# Substitutions in a minibinder against a HypC/HybG/HupF chaperone

The target is a HypC/HybG/HupF family hydrogenase formation chaperone from a Hydrogenedentes bacterium.

Target sequence: MCLAIPGKVIQIDESDPTLRMAKVQFAGVIKEISLALTPEVTEGMYVLVHAGMAINAVDEEEAERILEEFEEADMNMEIPPEEPSA

Starting binder sequence: SLEDLIELLIRFIDLADELAKKAKTYSPKRLRRHLRNFHEFMYHDFPEEYEEFRKDPKKYDPKLFKELERLYKEMKRSYYRLERAVDELEAQ

The predicted pose of the binder on its target:
């Protein structure tokens, strides 16, 4: 059972195909995330992040269902911060 | 699961090794960014996950714990190789 809120990939820098970097939105915060471990990720997909890197991806339909379930359950669920903003 | 954590370690090791091997083709700033990411995983994310599994070690195959410990040592080697490669690029 997954309790994490997905971050949405809003822009990908494809200039380096081995080290693709993305802007990912988490509940109003945008962070730069490496997609180097997830070559299948495209803009609009949702990702789970560890240590500044996307490690798992879900498609938009699955992420929307997760988000709708949170809205139904009164959505003050804590969103895990994607940490390395430093 | 322990198998998921093993797979994640392998993916981090493979990336760190590739970055070190081709370090001259990347900007030092991007490499330093990934060094910081690897450091955070090595010293925060992985130990937290590993300690959760260790709270009840008889629940799991002990060979998997040994494999995780071996892979963690490999990750440290890969990290230091990458760090050294980046240091050399910046010193030139």
């Amino acid at each position: 059972m997954c309790l994490a809120i997905p971050g949405k990939v809003i822009q990908i820098d494809e200039s380096d195909p081995t080290l693709r970097m993305a802007k990912v939105q988490f509940a109003g915060v945008i962070k730069e995330i490496s997609l180097a471990l997830t070559p299948e990720v495209t803009e609009g997909m949702y990702v789970l992040v560890h240590a500044g890197m996307a490690i798992n991806a879900v498609d938009e339909e699955e992420a929307e269902r997760i988000l709708e379930e949170f809205e139904e359950a009164d959505m003050n669920m804590e969103i895990p911060p994607e940490e390395p903003s430093a | 699961s322990l198998e998921d954590l093993i797979e994640l370690l392998i993916r981090f090791i493979d990336l760190a090794d590739e970055l070190a091997k081709k370090a001259k083709t990347y900007s030092p700033k991007r490499l330093r960014r990934h060094l910081r990411n690897f450091h955070e995983f090595m010293y925060h994310d992985f130990p937290e996950e590993y300690e959760e599994f260790r709270k009840d070690p008889k629940k799991y195959d002990p060979k998997l714990f040994k494999e995780l410990e071996r892979l963690y040592k490999e990750m440290k080697r890969s990290y230091y190789r990458l760090e050294r490669a980046v240091d050399e690029l910046e010193a030139q």

All structures and effects described here come from computation, and none is measured experimentally.

## Helix 2 opposite target Ser34, Glu32 and Met53

The first candidate models His34→Ser in binder helix 2, and it appears to impair binding relative to the baseline, the best design so far. Histidine packs against target Leu19 and Ser34 and hydrogen-bonds to the latter. With serine the binder cannot be placed reliably, perhaps because so short a side chain cannot fill both roles.

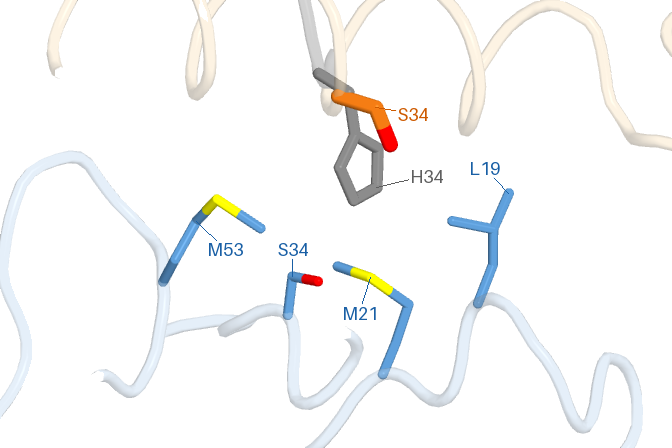
His34→Ser beside target Leu19, Met21, Ser34 and Met53, with the old side chain gray, the new one orange and target residues blue. Throughout, dashed lines are the polar contacts of just the one model drawn; only those that persist from model to model count as bonds in the text.

Arg33→Glu yields a binder predicted to grip about as firmly as the baseline. Arginine forms a salt bridge with target Glu32, packs against it and hydrogen-bonds to its backbone. Glutamate only grazes target Met21, while binder Phe41 gains contact with target His50. Tolerance of this charge reversal suggests that the salt bridge contributes little.

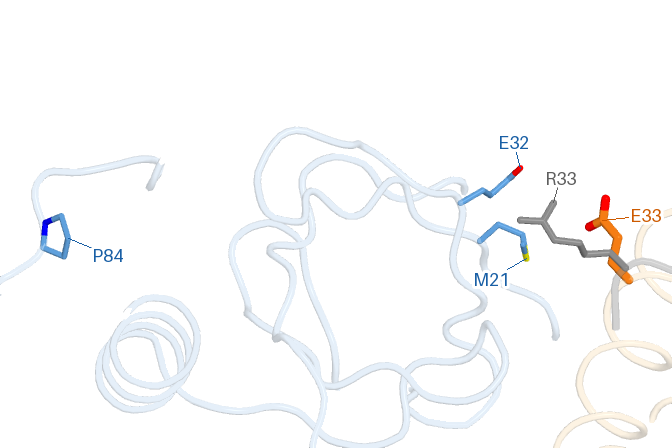
Arg33→Glu with target Met21, Glu32 and Pro84.

In the Phe38→Tyr variant, also in helix 2, the modeled hold is essentially unchanged. Phenylalanine brushes target Met53, and tyrosine finds no consistent partner. Binder His34 loses its contacts with target Ser34, and binder Asn37 its contact with target Gly52, without evident cost.

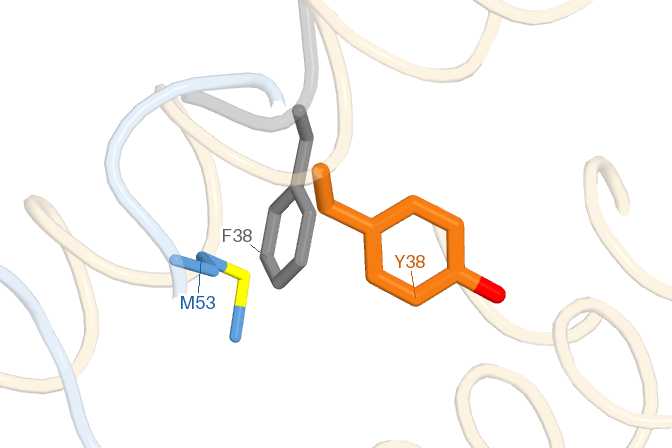
Phe38→Tyr with target Met53.

## Helix 1 opposite target Leu19, Ala36 and Leu37

If Leu19→Ile is made in binder helix 1, binding is predicted to be comparable. Both side chains pack against the target's own Leu19, a loop residue, consistent with their similar size and hydrophobicity.

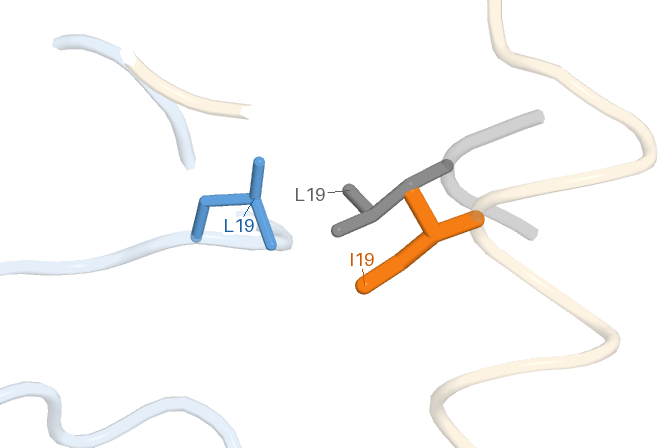
Binder Leu19→Ile with target Leu19.

Leu19→Asn, evaluated next, greatly hurts predicted binding and leaves no dependable model of the complex. Asparagine is close to leucine in size, but its polar amide is probably a poor partner for target Leu19. The tolerance of isoleucine supports a need for nonpolar character here.

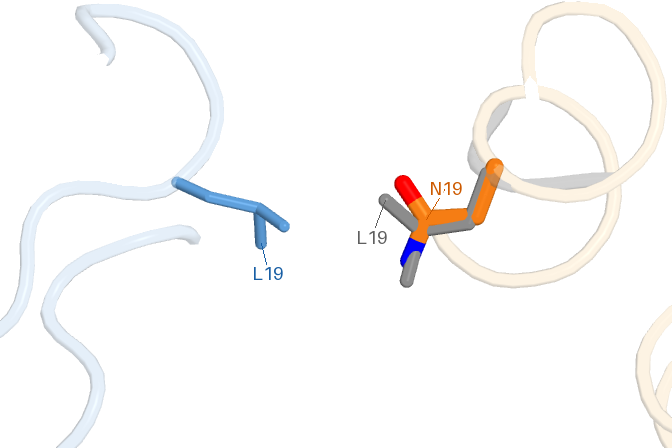
Binder Leu19→Asn with target Leu19, the variant overlaid on the earlier design's pose.

Modeling Leu15→Phe, one helical turn away, indicates severely impaired binding. Leucine rests against target Ala36 and Leu37, whereas the phenylalanine variant has an uncertain binding position. A rigid aromatic ring may fit this hydrophobic patch poorly.

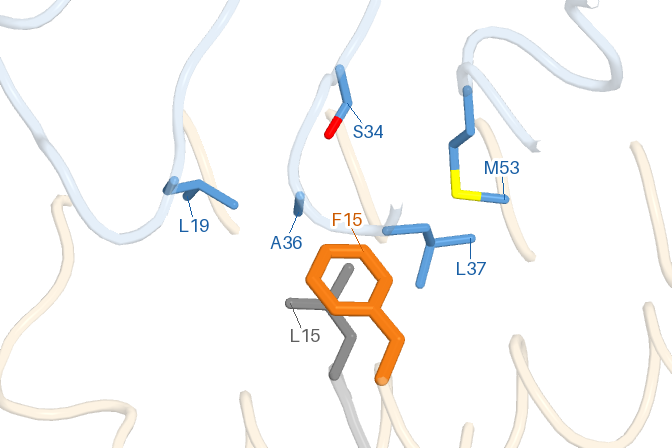
Leu15→Phe with target Leu19, Ser34, Ala36, Leu37 and Met53.

## Contacts across both helices

Glu40→Asp in binder helix 2 gives a predicted grip about as firm as the baseline's. Glutamate packs against target Ala51 and lies near the like-charged target Glu83. The shorter aspartate only skims Ala51, so either this packing matters little or reduced repulsion offsets its loss.

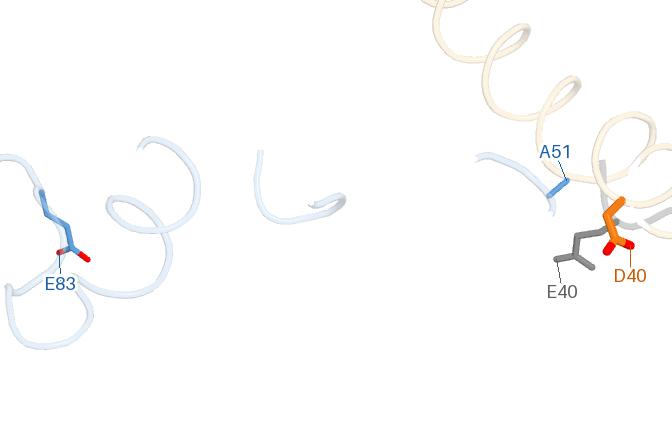
Binder Glu40→Asp with target Ala51 and Glu83.

In the Leu8→Gly variant, the computed hold is weaker. Leucine, in helix 1, packs against target Ile55, which glycine scarcely reaches. Binder Arg11 gains a salt bridge with target Glu40, but this apparently does not compensate. Lost hydrophobic packing and glycine's low helix propensity may both contribute.

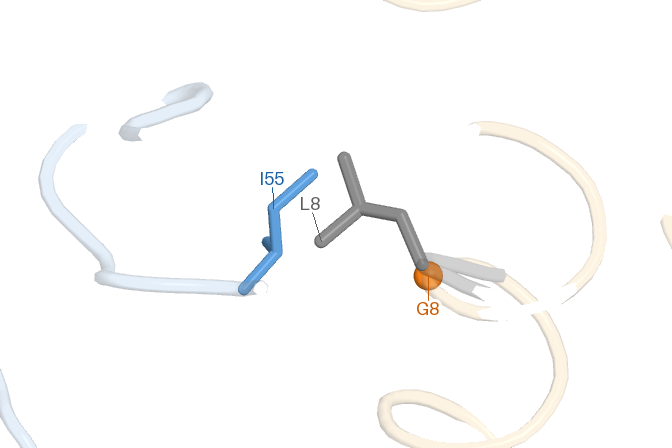
Leu8→Gly with target Ile55, the old binder overlaid on the new pose.

With Leu15→Trp, binding is expected to be poorer. Leucine's packing against target Ala36 and Leu37 again gives way to an uncertain arrangement. Both aromatic substitutions fare badly, but the larger tryptophan costs less than phenylalanine, so bulk alone is not the explanation.

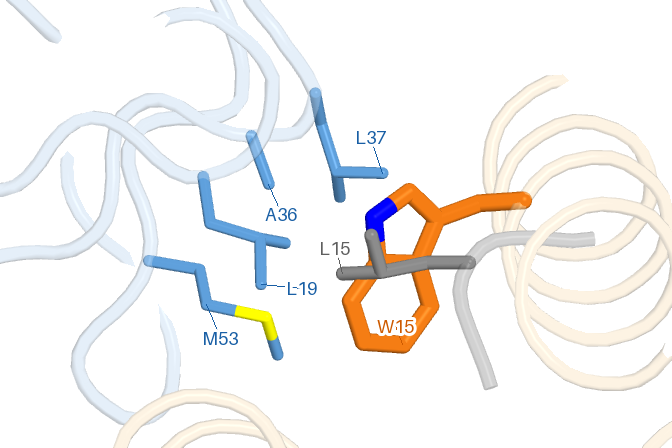
Leu15→Trp with target Leu19, Ala36, Leu37 and Met53.

Arg33→Asn neither helps nor hurts predicted binding appreciably. Asparagine gives up arginine's interactions with target Glu32 and makes no stable contact of its own, and binder Glu40 leaves target Ala51. This adds to the evidence that the salt bridge is dispensable.

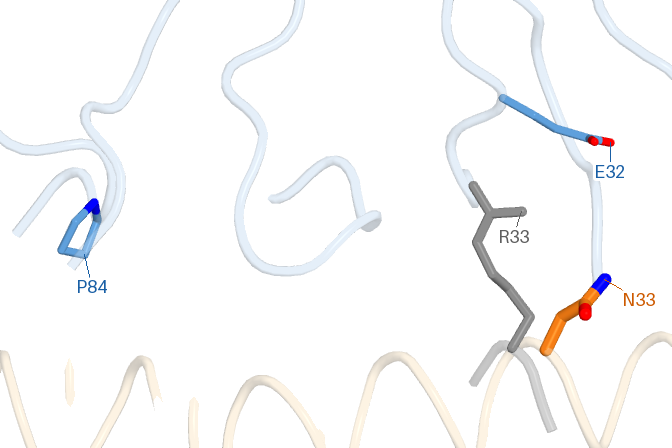
Arg33→Asn with target Glu32 and Pro84.

His34→Val appears in the model to impair binding. Valine still packs against target Leu19 but loses both the packing and the hydrogen bond with target Ser34. Binder Glu49 gains a hydrogen bond to the backbone of target Met1, while binder Asn37 and Glu40 lose contact with target Gly52 and Ala51, respectively. Taken with serine, this suggests that histidine's reach and polar ring both matter, although the tyrosine variant at position 38 loses the Ser34 contacts without penalty.

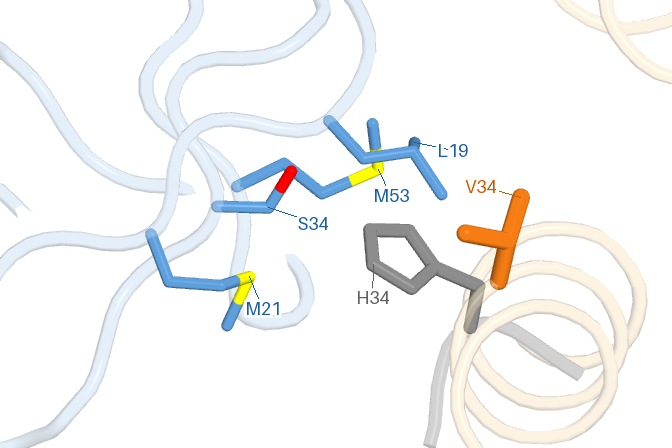
His34→Val with target Leu19, Met21, Ser34 and Met53.

Arg33→His yields a binder predicted to grip more firmly, and it becomes the new baseline. Histidine trades the interactions with target Glu32 for packing against target Met21. Binder Phe41 gains contact with target His50 and binder Glu40 loses target Ala51, but each shift also occurs in a neutral variant at this position. The ring's packing against methionine is therefore the likeliest source of the gain.

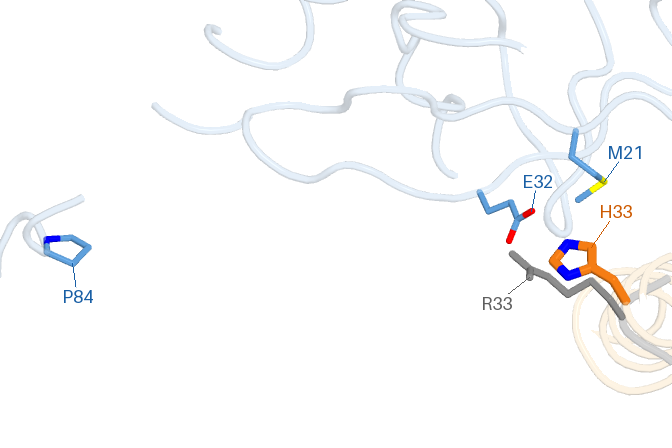
Arg33→His with target Met21, Glu32 and Pro84.

If Phe41→Met is made in helix 2 of this baseline, predicted binding is comparable. Phenylalanine packs against target His50 and Ala51, whereas methionine turns to target Leu37. Binder Leu8, Arg11 and Tyr26 gain contacts with target Ile55, Glu40 and Asp16, respectively. Meanwhile, Arg11 loses its hydrogen bond to the Ile55 backbone, and binder Phe12 leaves target Leu37 and Met53. These exchanges seem to balance, and phenylalanine is retained.

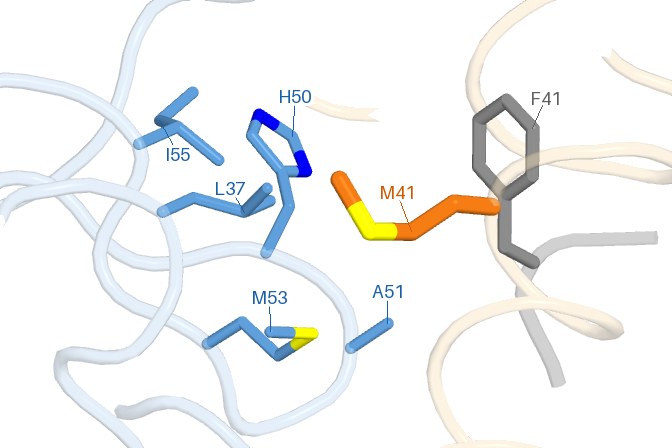
Phe41→Met with target Leu37, His50, Ala51, Met53 and Ile55.

## The binder loop and its flanking helices

Glu18→Arg in helix 1 helps predicted binding and joins His33 in the baseline. Neither side chain touches the target consistently, so the contacts do not explain the gain. A more favorable overall charge against this acidic target is one possibility.

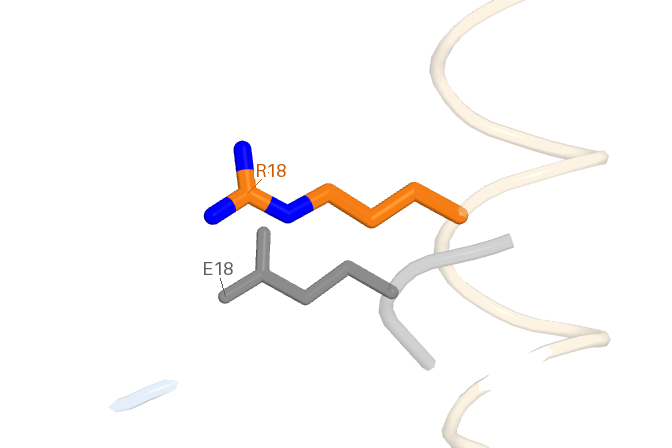
Glu18→Arg, with no target residue close enough to be drawn.

Tyr26→His, modeled in the binder loop, appears to enhance binding and is also carried forward. Tyrosine packs against target Thr18 and Leu19. Histidine keeps the Leu19 contact and hydrogen-bonds to target Asp16, while binder Arg30 loses a hydrogen bond to target Ser15. The compact ring plausibly suits this target loop because it can both pack against leucine and donate a hydrogen bond to a carboxylate.

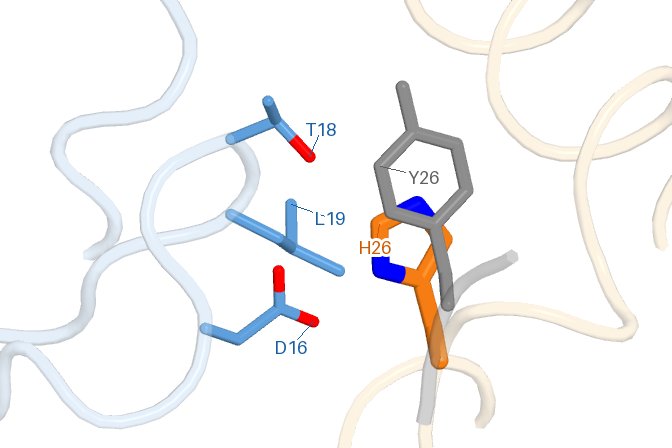
Tyr26→His with target Asp16, Thr18 and Leu19.

Phe41→Ile gives a far less firm predicted grip than the updated baseline. Isoleucine keeps target Ala51 but exchanges His50 for Met53. Binder His26, Arg30 and Asn37 gain packing against target Thr18, Asp16 and Met53, respectively. In helix 1, however, Leu8 loses target His50, Arg11 its hydrogen bond to the target Ile55 backbone, and Phe12 target Leu37. Methionine shares some of these losses without penalty on an earlier baseline, so isoleucine's branching near the backbone may be the problem.

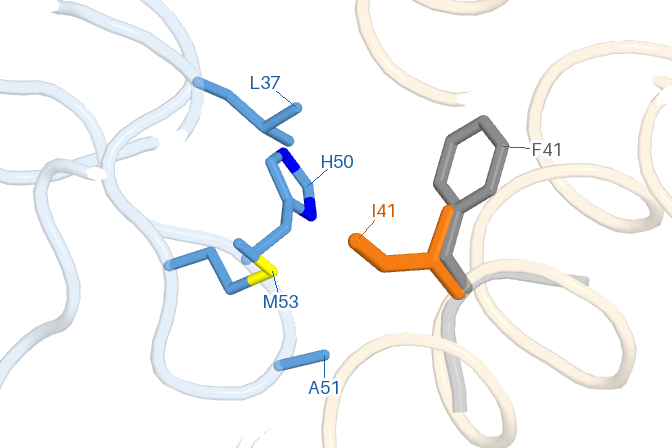
Phe41→Ile with target Leu37, His50, Ala51 and Met53, the old binder overlaid on the new pose.

In the His26→Trp variant, the modeled hold is much weaker. Histidine hydrogen-bonds to target Asp16 and packs against target Leu19, but with tryptophan no reliable binding position emerges. The double ring may be too large for a site where histidine outperforms tyrosine.

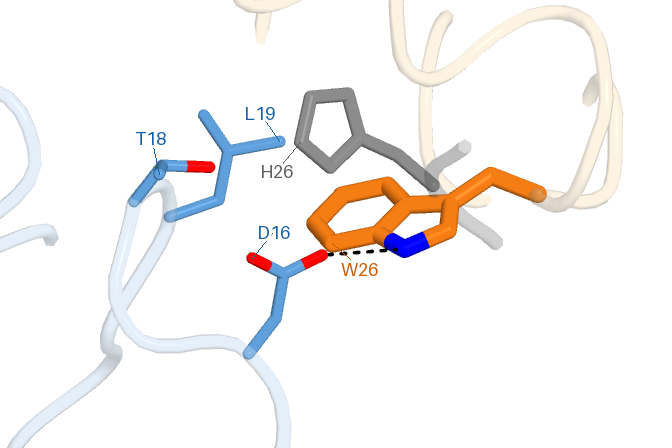
His26→Trp with target Asp16, Thr18 and Leu19.

## The assembled interface

The best design combines Arg33→His, Glu18→Arg and Tyr26→His. It is predicted to bind far better than the starting design, and its interface is modeled with confidence.

Final binder sequence: SLEDLIELLIRFIDLADRLAKKAKTHSPKRLRHHLRNFHEFMYHDFPEEYEEFRKDPKKYDPKLFKELERLYKEMKRSYYRLERAVDELEAQ

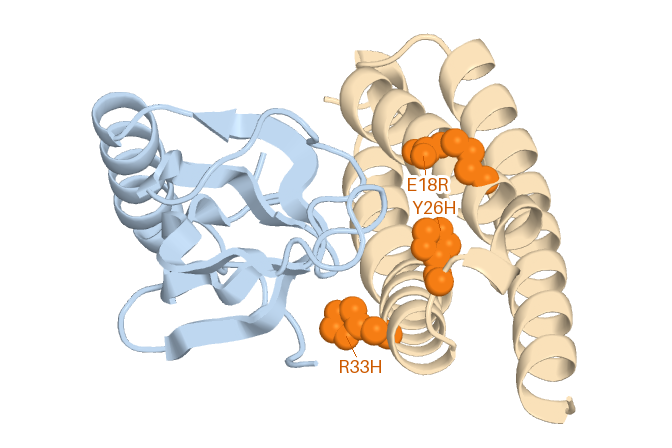
The final complex, with the target pale blue, the binder pale orange and the side chains that differ from the start as orange spheres.

The predictions favor a hydrophobic face on binder helix 1. Leu15 covers target Ala36, Leu37 and Met53, leucine or isoleucine at position 19 meets target Leu19, and Leu8 packs against target His50 in the final model. In helix 2, position 41 accepts phenylalanine, which lies against target His50 and Ala51, or flexible methionine.

Histidine is favored at three binder positions: 26 for target Asp16 and Leu19, 33 for target Met21, and 34 for target Leu19, Ser34 and Met53. Arginine is preferred to glutamate at position 18, while a salt bridge to target Glu32 appears unnecessary.

Several other binder residues contact the target but are untested by substitution. Arg11 hydrogen-bonds to the backbone of target Leu37 and Ile55, Phe12 packs against target Leu37, Ala51 and Met53, Arg30 forms a salt bridge with target Asp13, and Glu49 hydrogen-bonds to target His50.

On the binder, the predictions argue against glycine at position 8, phenylalanine or tryptophan at 15, asparagine at 19, tryptophan at 26, serine or valine at 34, and isoleucine at 41.